Design review of a minibinder against an Asgard group thioredoxin domain-containing protein

The starting design is a 94-residue, four-helix minibinder that sits mainly against loops of its target, a thioredoxin domain-containing protein from the Asgard group. Nothing here is measured: every structure and outcome comes from computational prediction.

Target sequence, possibly one domain of the protein: MIIPLGIMIDFEDIRRRTTNIQEYIDKLPDKDRDIVLEAYEEYSLNKEATNELRDILKDLKVVIFSAPWCGDCKRAMPILLHLEKDYGLDAMVFGEIKTDPLNKNVQWRVPPSPPEINEWGATAIPWFEFFDSDGNKIATLIEKPHVKETLEEEMLYILKNK

Starting binder: QSALARRLAALKARHRPVMDRYLEAYEEFKAEYKANGGDPDDIDEHNRQAALYRERKMGLTEEDQDDLTSVDYSGFDDEQLAEHLERLLERVEQ

Modelled complex:
Amino acid sequence: MIIPLGIMIDFEDIRRRTTNIQEYIDKLPDKDRDIVLEAYEEYSLNKEATNELRDILKDLKVVIFSAPWCGDCKRAMPILLHLEKDYGLDAMVFGEIKTDPLNKNVQWRVPPSPPEINEWGATAIPWFEFFDSDGNKIATLIEKPHVKETLEEEMLYILKNK
Amino acid sequence: QSALARRLAALKARHRPVMDRYLEAYEEFKAEYKANGGDPDDIDEHNRQAALYRERKMGLTEEDQDDLTSVDYSGFDDEQLAEHLERLLERVEQ
Repeated sequence: MIIPLGIMIDFEDIRRRTTNIQEYIDKLPDKDRDIVLEAYEEYSLNKEATNELRDILKDLKVVIFSAPWCGDCKRAMPILLHLEKDYGLDAMVFGEIKTDPLNKNVQWRVPPSPPEINEWGATAIPWFEFFDSDGNKIATLIEKPHVKETLEEEMLYILKNK
Repeated sequence: QSALARRLAALKARHRPVMDRYLEAYEEFKAEYKANGGDPDDIDEHNRQAALYRERKMGLTEEDQDDLTSVDYSGFDDEQLAEHLERLLERVEQ
């Protein structure tokens, strides 16, 4: 019996505790959902980036820490919904992150925040951890674009430079 | 040492025990939920029942709980934070 490599990620377990992007958006409070869906309808993905992402996304999964109260999360979700629906992004969203923002030492110990957000060293949300299909961590995207103009361009940049 | 800084320090000190009580109630909830045969893998039900436990046992409305744990303070200046904490504590300090 071959014991699997010490893969830290059990996708079956994580998927059980998460939603996809559409489900996350469907569960948002009405005001937040309306904002996200309006932005979704108005947003056009950068085609050069997404043409390259199409093949890359086939073989990876992303775990996302997000919350309805988070402005950067709301800005990311329209883009992620396009990627999910049209490019096959396989996202697993921990969508109920809670915080104790006045106590940096225990910021993420507020339930239902999952232990993974602490174990993986997240310092901000939205937080994206990309994994290959075997469960190996390959890249992290924090919060918003830092190098490129759009989230999909940033995603491509990070994934090509790992 | 401004008056705003002293006001914020006092508000943060009042906030701490409310948050400690919140976290304590969650540990109590987990034990009760498990003892009653609750499925922790039913995340939506687990979270719904946790919020109801806090309403029943701690008197915190859903809005109170959201204002404690679900507000993005990164956009607040000190005055906005002080105003938010004052309104919150008026509702949740019992």

Target residues are labelled as such, and all others are the binder's. Helix 1 follows a target loop, with K12 and H15 against target L102, M19 and L23 against target V110, and Y26 against target P111. Binder R16 forms a salt bridge with target D100. Further along, D41 pairs with target R16 and D44 with target K27, while N47 hydrogen-bonds to target E96. In helix 3, D66 pairs with target K98, and T69 makes a backbone hydrogen bond with target T99. In the following loop, S70 meets target W69 and K98, and Y73 joins L85 of helix 4 around target L102.

Each mutant is built on and compared with the parent, meaning the best design so far.

Mutant 1. The predicted binding outcome for Y26->D, relative to the parent, is a wash. Aspartate on helix 1 still rests against target P111, and Y22 gains a hydrogen bond to that proline's backbone. The new bond may make up for the missing aromatic ring. The parent keeps its tyrosine.

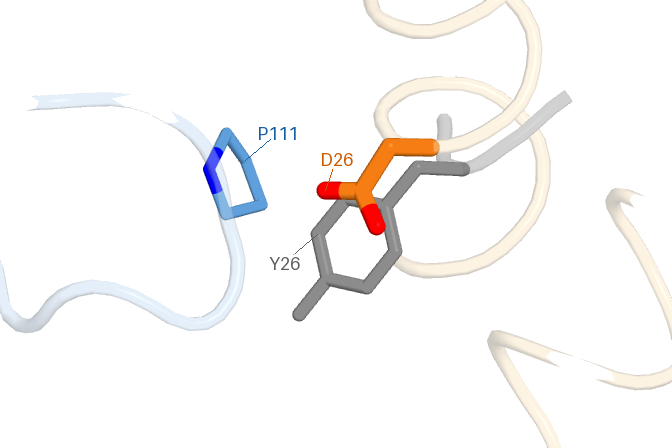
Y26->D beside target P111, with the old side chain in gray, the new one in orange and the target in blue. Only one of the repeated predictions is pictured each time, with dashes for its possible hydrogen bonds; the text goes by what most predictions agree on, which may be fewer bonds.

Mutant 2. Under S70->P, interaction with the target is predicted to be disfavoured. The loop serine lies against target W69 and hydrogen-bonds to target K98, whereas proline meets target D100 and P101. T69 loses its backbone bond to target T99, and M19 leaves target D100. Proline has no hydroxyl and restricts the backbone, which may pull its neighbour out of position.

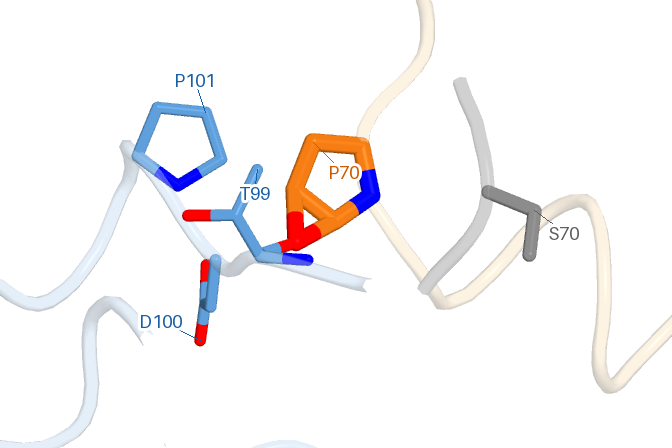
S70->P with target T99, D100 and P101, the old binder overlaid on the new pose.

Mutant 3. The binder is modified through D72->H, and its modelled affinity falls. The loop aspartate only grazes target W69, C70 and G71. Histidine settles against target W69, and Y22 gains a hydrogen bond to the backbone of target P111. These added contacts do not account for the loss, and D72 stays.

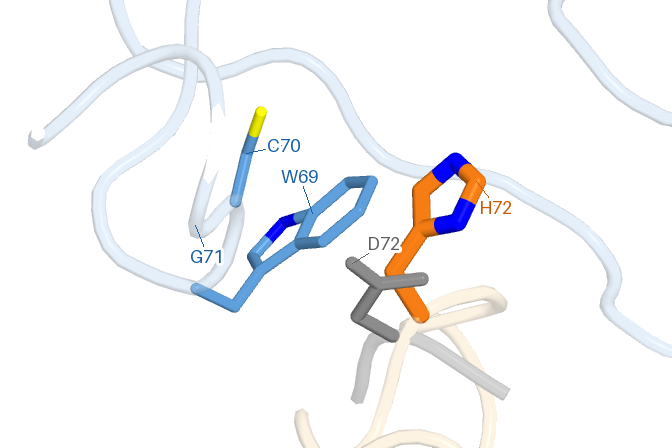
D72->H with target W69, C70 and G71.

Mutant 4. L68->F appears to impair predicted binding. This helix 3 position lies at the edge of the interface, where either side chain just brushes target T99. L23 gains contact with target V106, while K12 leaves target L102. The larger ring may disturb the binder's own packing, and it is not kept.

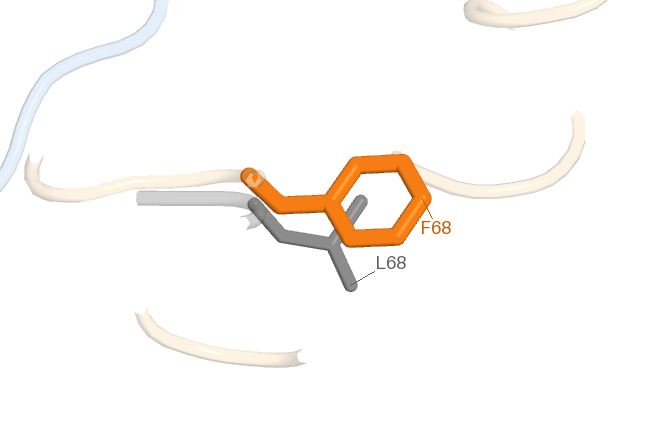
L68->F, with no target residue near enough to draw.

Mutant 5. For S70->W + L85->F, the computed binding outcome is a loss. Tryptophan spreads over target P68, W69, E96 and K98 but gives up serine's hydrogen bond. Phenylalanine on helix 4 reaches target P101 as well as L102, while Y73 loses target L102 and M19 loses target D100. Added bulk may displace existing contacts, though neither change can be blamed alone.

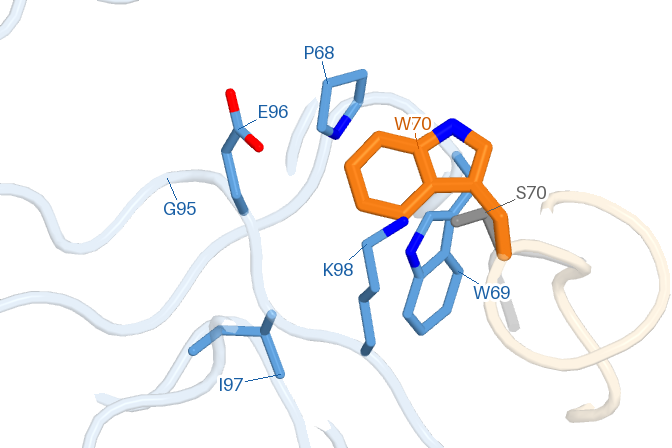
S70->W among target P68, W69, E96, K98 and their neighbours.

Mutant 6. Under R16->Q + D20->E, interaction with the target is expected to be favoured. Binder position 16 trades its salt bridge with target D100 for contact with target N103, and L23 gains target V106 as K12 leaves target L102. Position 20, also on helix 1, has no lasting target contact before or after. A neutral amide may suit the target asparagine, but the two changes are not tested separately. Both are carried into the new parent.

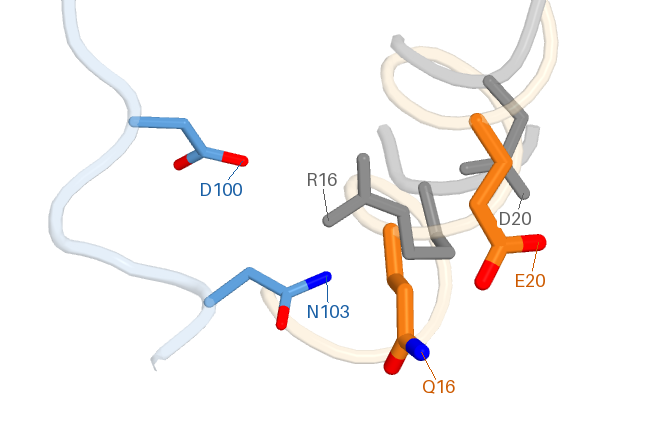
R16->Q + D20->E with target D100 and N103.

Mutant 7. With L68->K, the binder's predicted affinity falls sharply. Lysine, like leucine, scarcely reaches the target, yet the pose shifts. K12, Q16 and M19 move onto target L102 and Y73 leaves it. L23 loses target V106, and D72 loses the hydrogen bond it makes in the parent to the backbone of target G71. Leucine may support the local fold in a way that neither a charged chain nor a ring can.

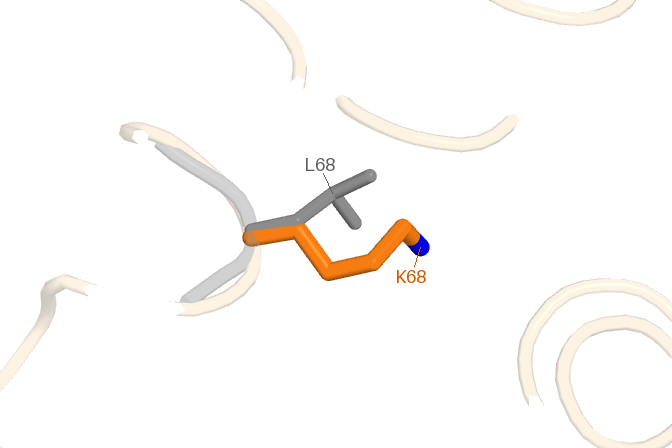
L68->K, with no target residue within drawing range.

Mutant 8. L68->F + S70->H appears to impair modelled binding severely. Phenylalanine has no sustained contact with the target. Histidine stays against target W69 but lacks serine's hydrogen bond to target K98, and D72 again loses target G71. L68->F is already unfavourable alone on the earlier parent, so the missing serine bond is probably only part of the cost.

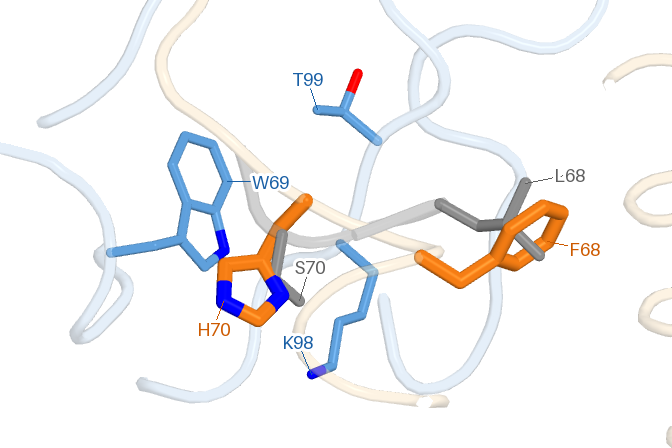
L68->F + S70->H with target W69, K98 and T99.

Mutant 9. Against the parent, L23->Q gives a loss in predicted binding. Leucine on helix 1 sits against target V106, whereas glutamine lies against target P111, as Y22 now does too. Y73 also loses target L102. A polar amide is plausibly a poorer partner than leucine for the target's nonpolar valines.

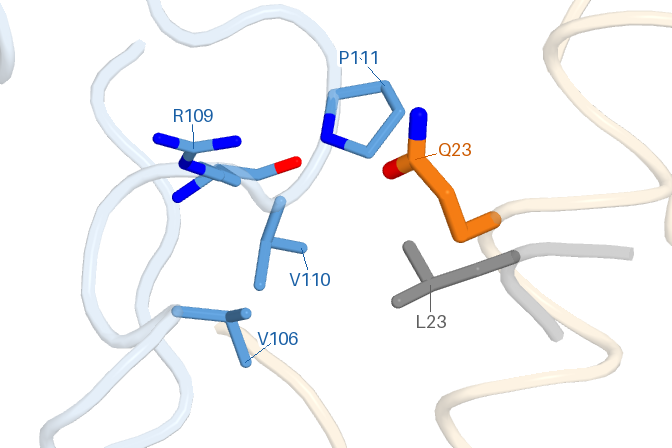
L23->Q with target V106, R109, V110 and P111.

Mutant 10. Under H15->R, the computed interaction is disfavoured. Arginine keeps histidine's contact with target L102 and adds a salt bridge to target D100, so the contacts alone do not explain the result. Together with mutant 6, this suggests that pairing a helix 1 arginine with target D100 is no dependable benefit.

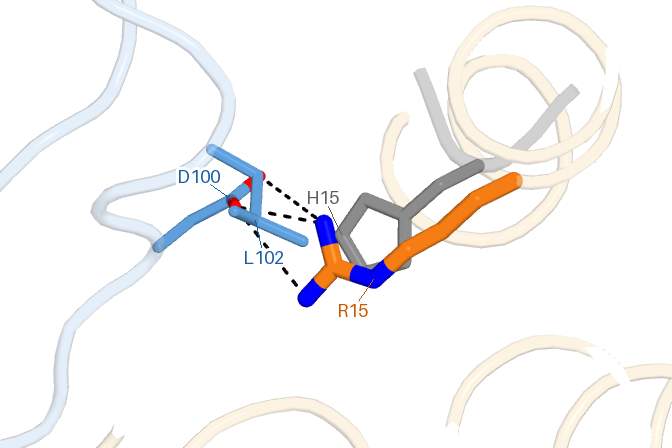
H15->R with target D100 and L102.

Mutant 11. The change is R54->Q, and the binder's predicted affinity rises. Neither side chain at this helix 2 position holds a contact with the target, and no contacts change elsewhere. Removing a positive charge may act through longer-range electrostatics or the binder's own structure, but the interface offers no direct explanation. Q54 joins Q16 and E20 in the new parent.

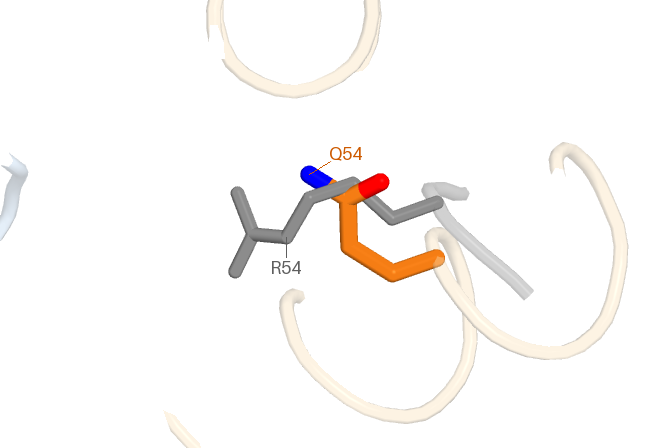
R54->Q, with no target residue close enough to show.

Mutant 12. H46->F appears to weaken predicted binding greatly. This helix 2 position makes no consistent target contact with either side chain. Even so, Q16 loses target N103 and M19 loses target V110, while D66 gains a salt bridge to target K98 that this parent lacks. The effect is probably indirect, perhaps through the way helix 2 supports helix 1.

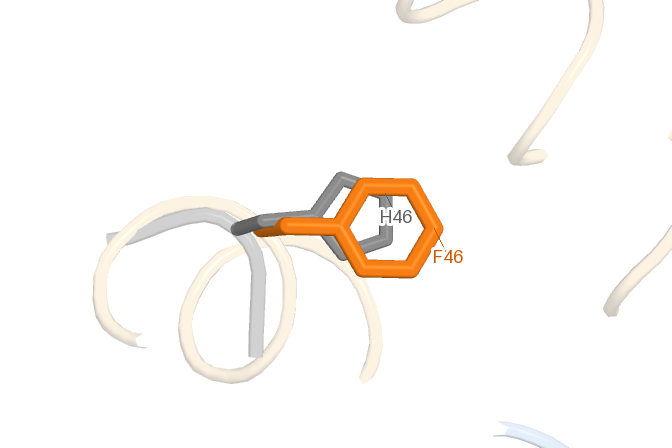
H46->F, with no target residue near enough to include.

Mutant 13. The modelled binding outcome for P17->A + H46->F is a loss. Neither position engages the target steadily. The contact shifts of mutant 12 recur, and L23 also loses target V106. Yet the setback is smaller than with H46->F alone, so alanine in helix 1 may soften it in a way the contacts do not show. Neither change is kept.

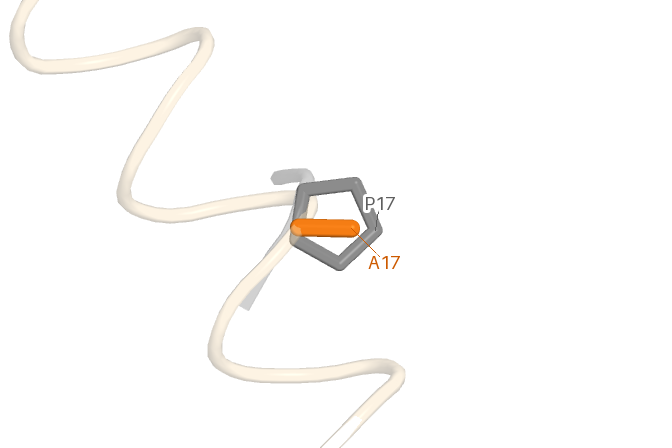
P17->A, with no target residue within drawing range.

Mutant 14. Under A51->E, interaction with the target is predicted to be essentially unaffected. Position 51 on helix 2 has no stable target contact in either form. D41 loses its salt bridge with target R16 at no clear cost, suggesting that this pair contributes little or that its loss is offset. The parent stands.

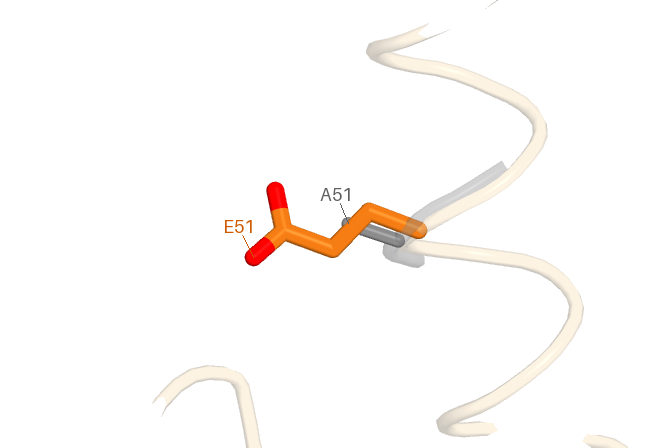
A51->E, with no target residue close enough to show.

Mutant 15. With Y26->V, expected affinity falls steeply. Valine still touches target P111, but Q16 loses target N103 and L23 trades target V106 for R109. New contacts from E20 to target R109 and K12 to target L102 do not rescue it. Since aspartate is tolerated here on the starting design, the missing ring is an incomplete explanation, and valine's branching close to the backbone may fit this helix poorly.

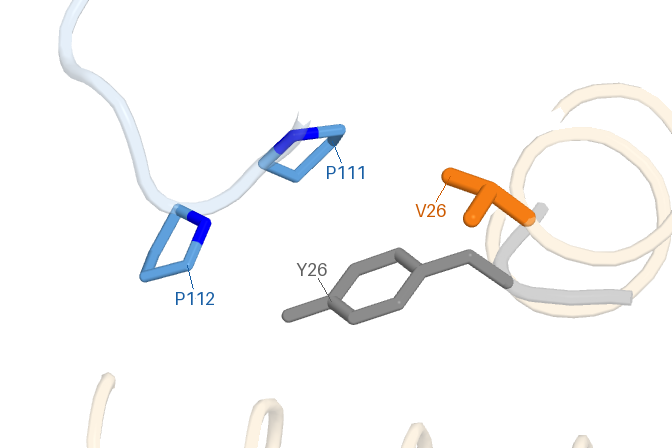
Y26->V with target P111 and P112.

Mutant 16. T69->I + D72->W appears to impair computed binding severely. In the parent, T69 lies against target K98 and V110 and bonds to the backbone of target T99, while D72 meets target W69 and C70 and bonds to the backbone of target G71. The mutant cannot be placed reliably, so its contacts are unknown. Larger nonpolar side chains may crowd this closely fitted stretch, and either change could be responsible.

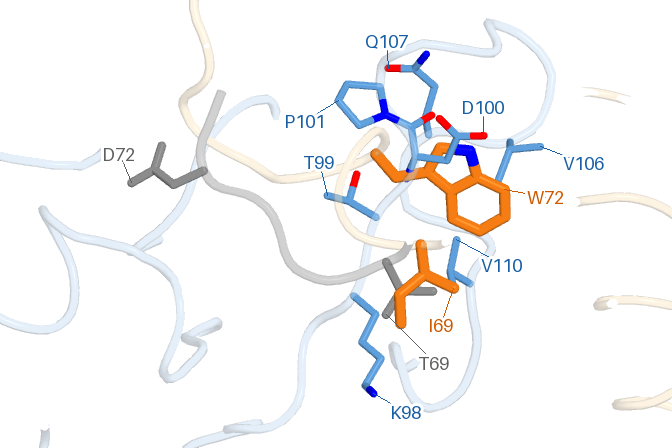
T69->I + D72->W overlaid on the parent's pose, with target residues including K98, T99 and V110.

Mutant 17. For L23->E, the predicted binding outcome is a large loss. Leucine covers target V106 and V110, whereas glutamate leaves both for target P111, and Q16 loses target N103. As with glutamine, a polar side chain abandons the valine patch, probably because a charge is costly to bury there.

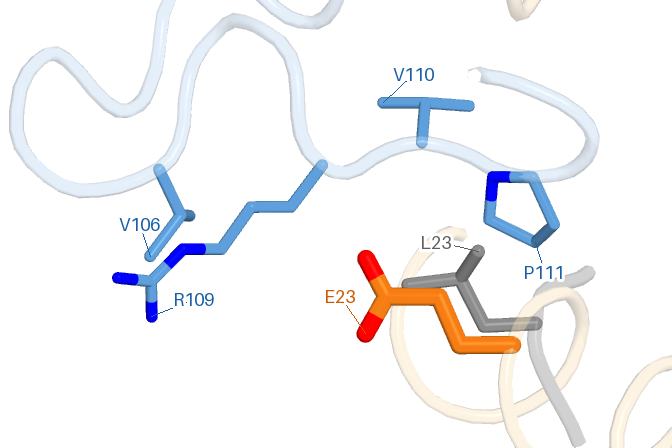
L23->E with target V106, R109, V110 and P111.

Mutant 18. Under V71->L, the modelled interaction is strongly disfavoured. Both side chains at this loop position only skim target W69. Elsewhere, Q16 loses target N103 and D66 gains a salt bridge with target K98. These shifts do not readily explain so large an effect, though the loop's shape may depend on valine. The parent is retained.

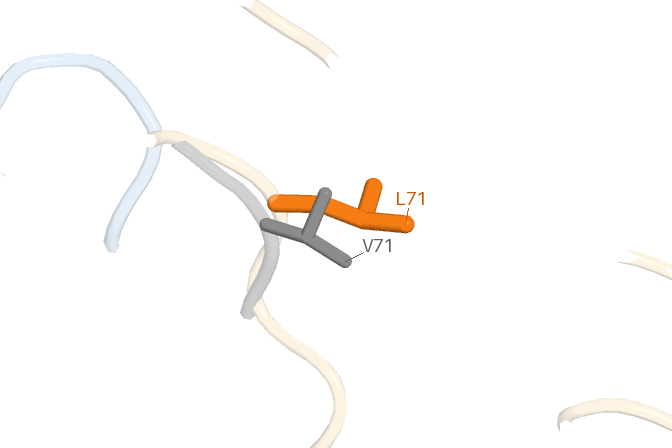
V71->L, with no target residue near enough to draw.

The best design overall is mutant 11, carrying R16->Q + D20->E + R54->Q. It is predicted to bind far better than the starting design, and its interface is modelled with confidence.

Final binder: QSALARRLAALKARHQPVMERYLEAYEEFKAEYKANGGDPDDIDEHNRQAALYQERKMGLTEEDQDDLTSVDYSGFDDEQLAEHLERLLERVEQ

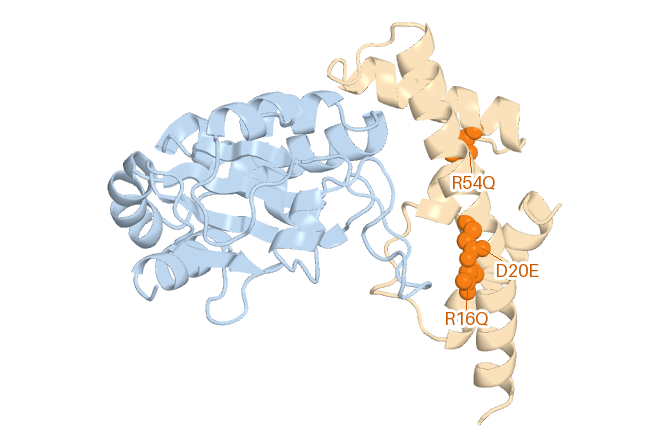
The whole final complex, with the target in pale blue, the binder in pale orange and the side chains from R16->Q + D20->E + R54->Q as orange spheres.

The predictions favour a binder that covers the nonpolar side chains of the target loop from P101 to P112. H15, Y73, L81 and L85 surround target L102, M19 and L23 cover target V110, and L23 also reaches target V106. Position 23 does better with leucine than with a polar or charged residue. Position 26, against target P111, accepts tyrosine or aspartate but fares badly with valine. Glutamine at 16, beside target N103, is favoured in combination with glutamate at 20, as is glutamine at 54, outside the contact surface.

The predictions also favour keeping binder residues 68 to 72 as they are: aliphatic L68 and V71, with small polar T69, S70 and D72 facing target W69, G71, K98 and T99. D44 and N47 supply polar contacts to target K27 and E96, though neither is varied here. Changes to avoid include proline or added bulk in the 68 to 72 stretch, phenylalanine at 46 and arginine at 15. An extra salt bridge or a broader contact is not by itself a sign of better predicted binding to this target.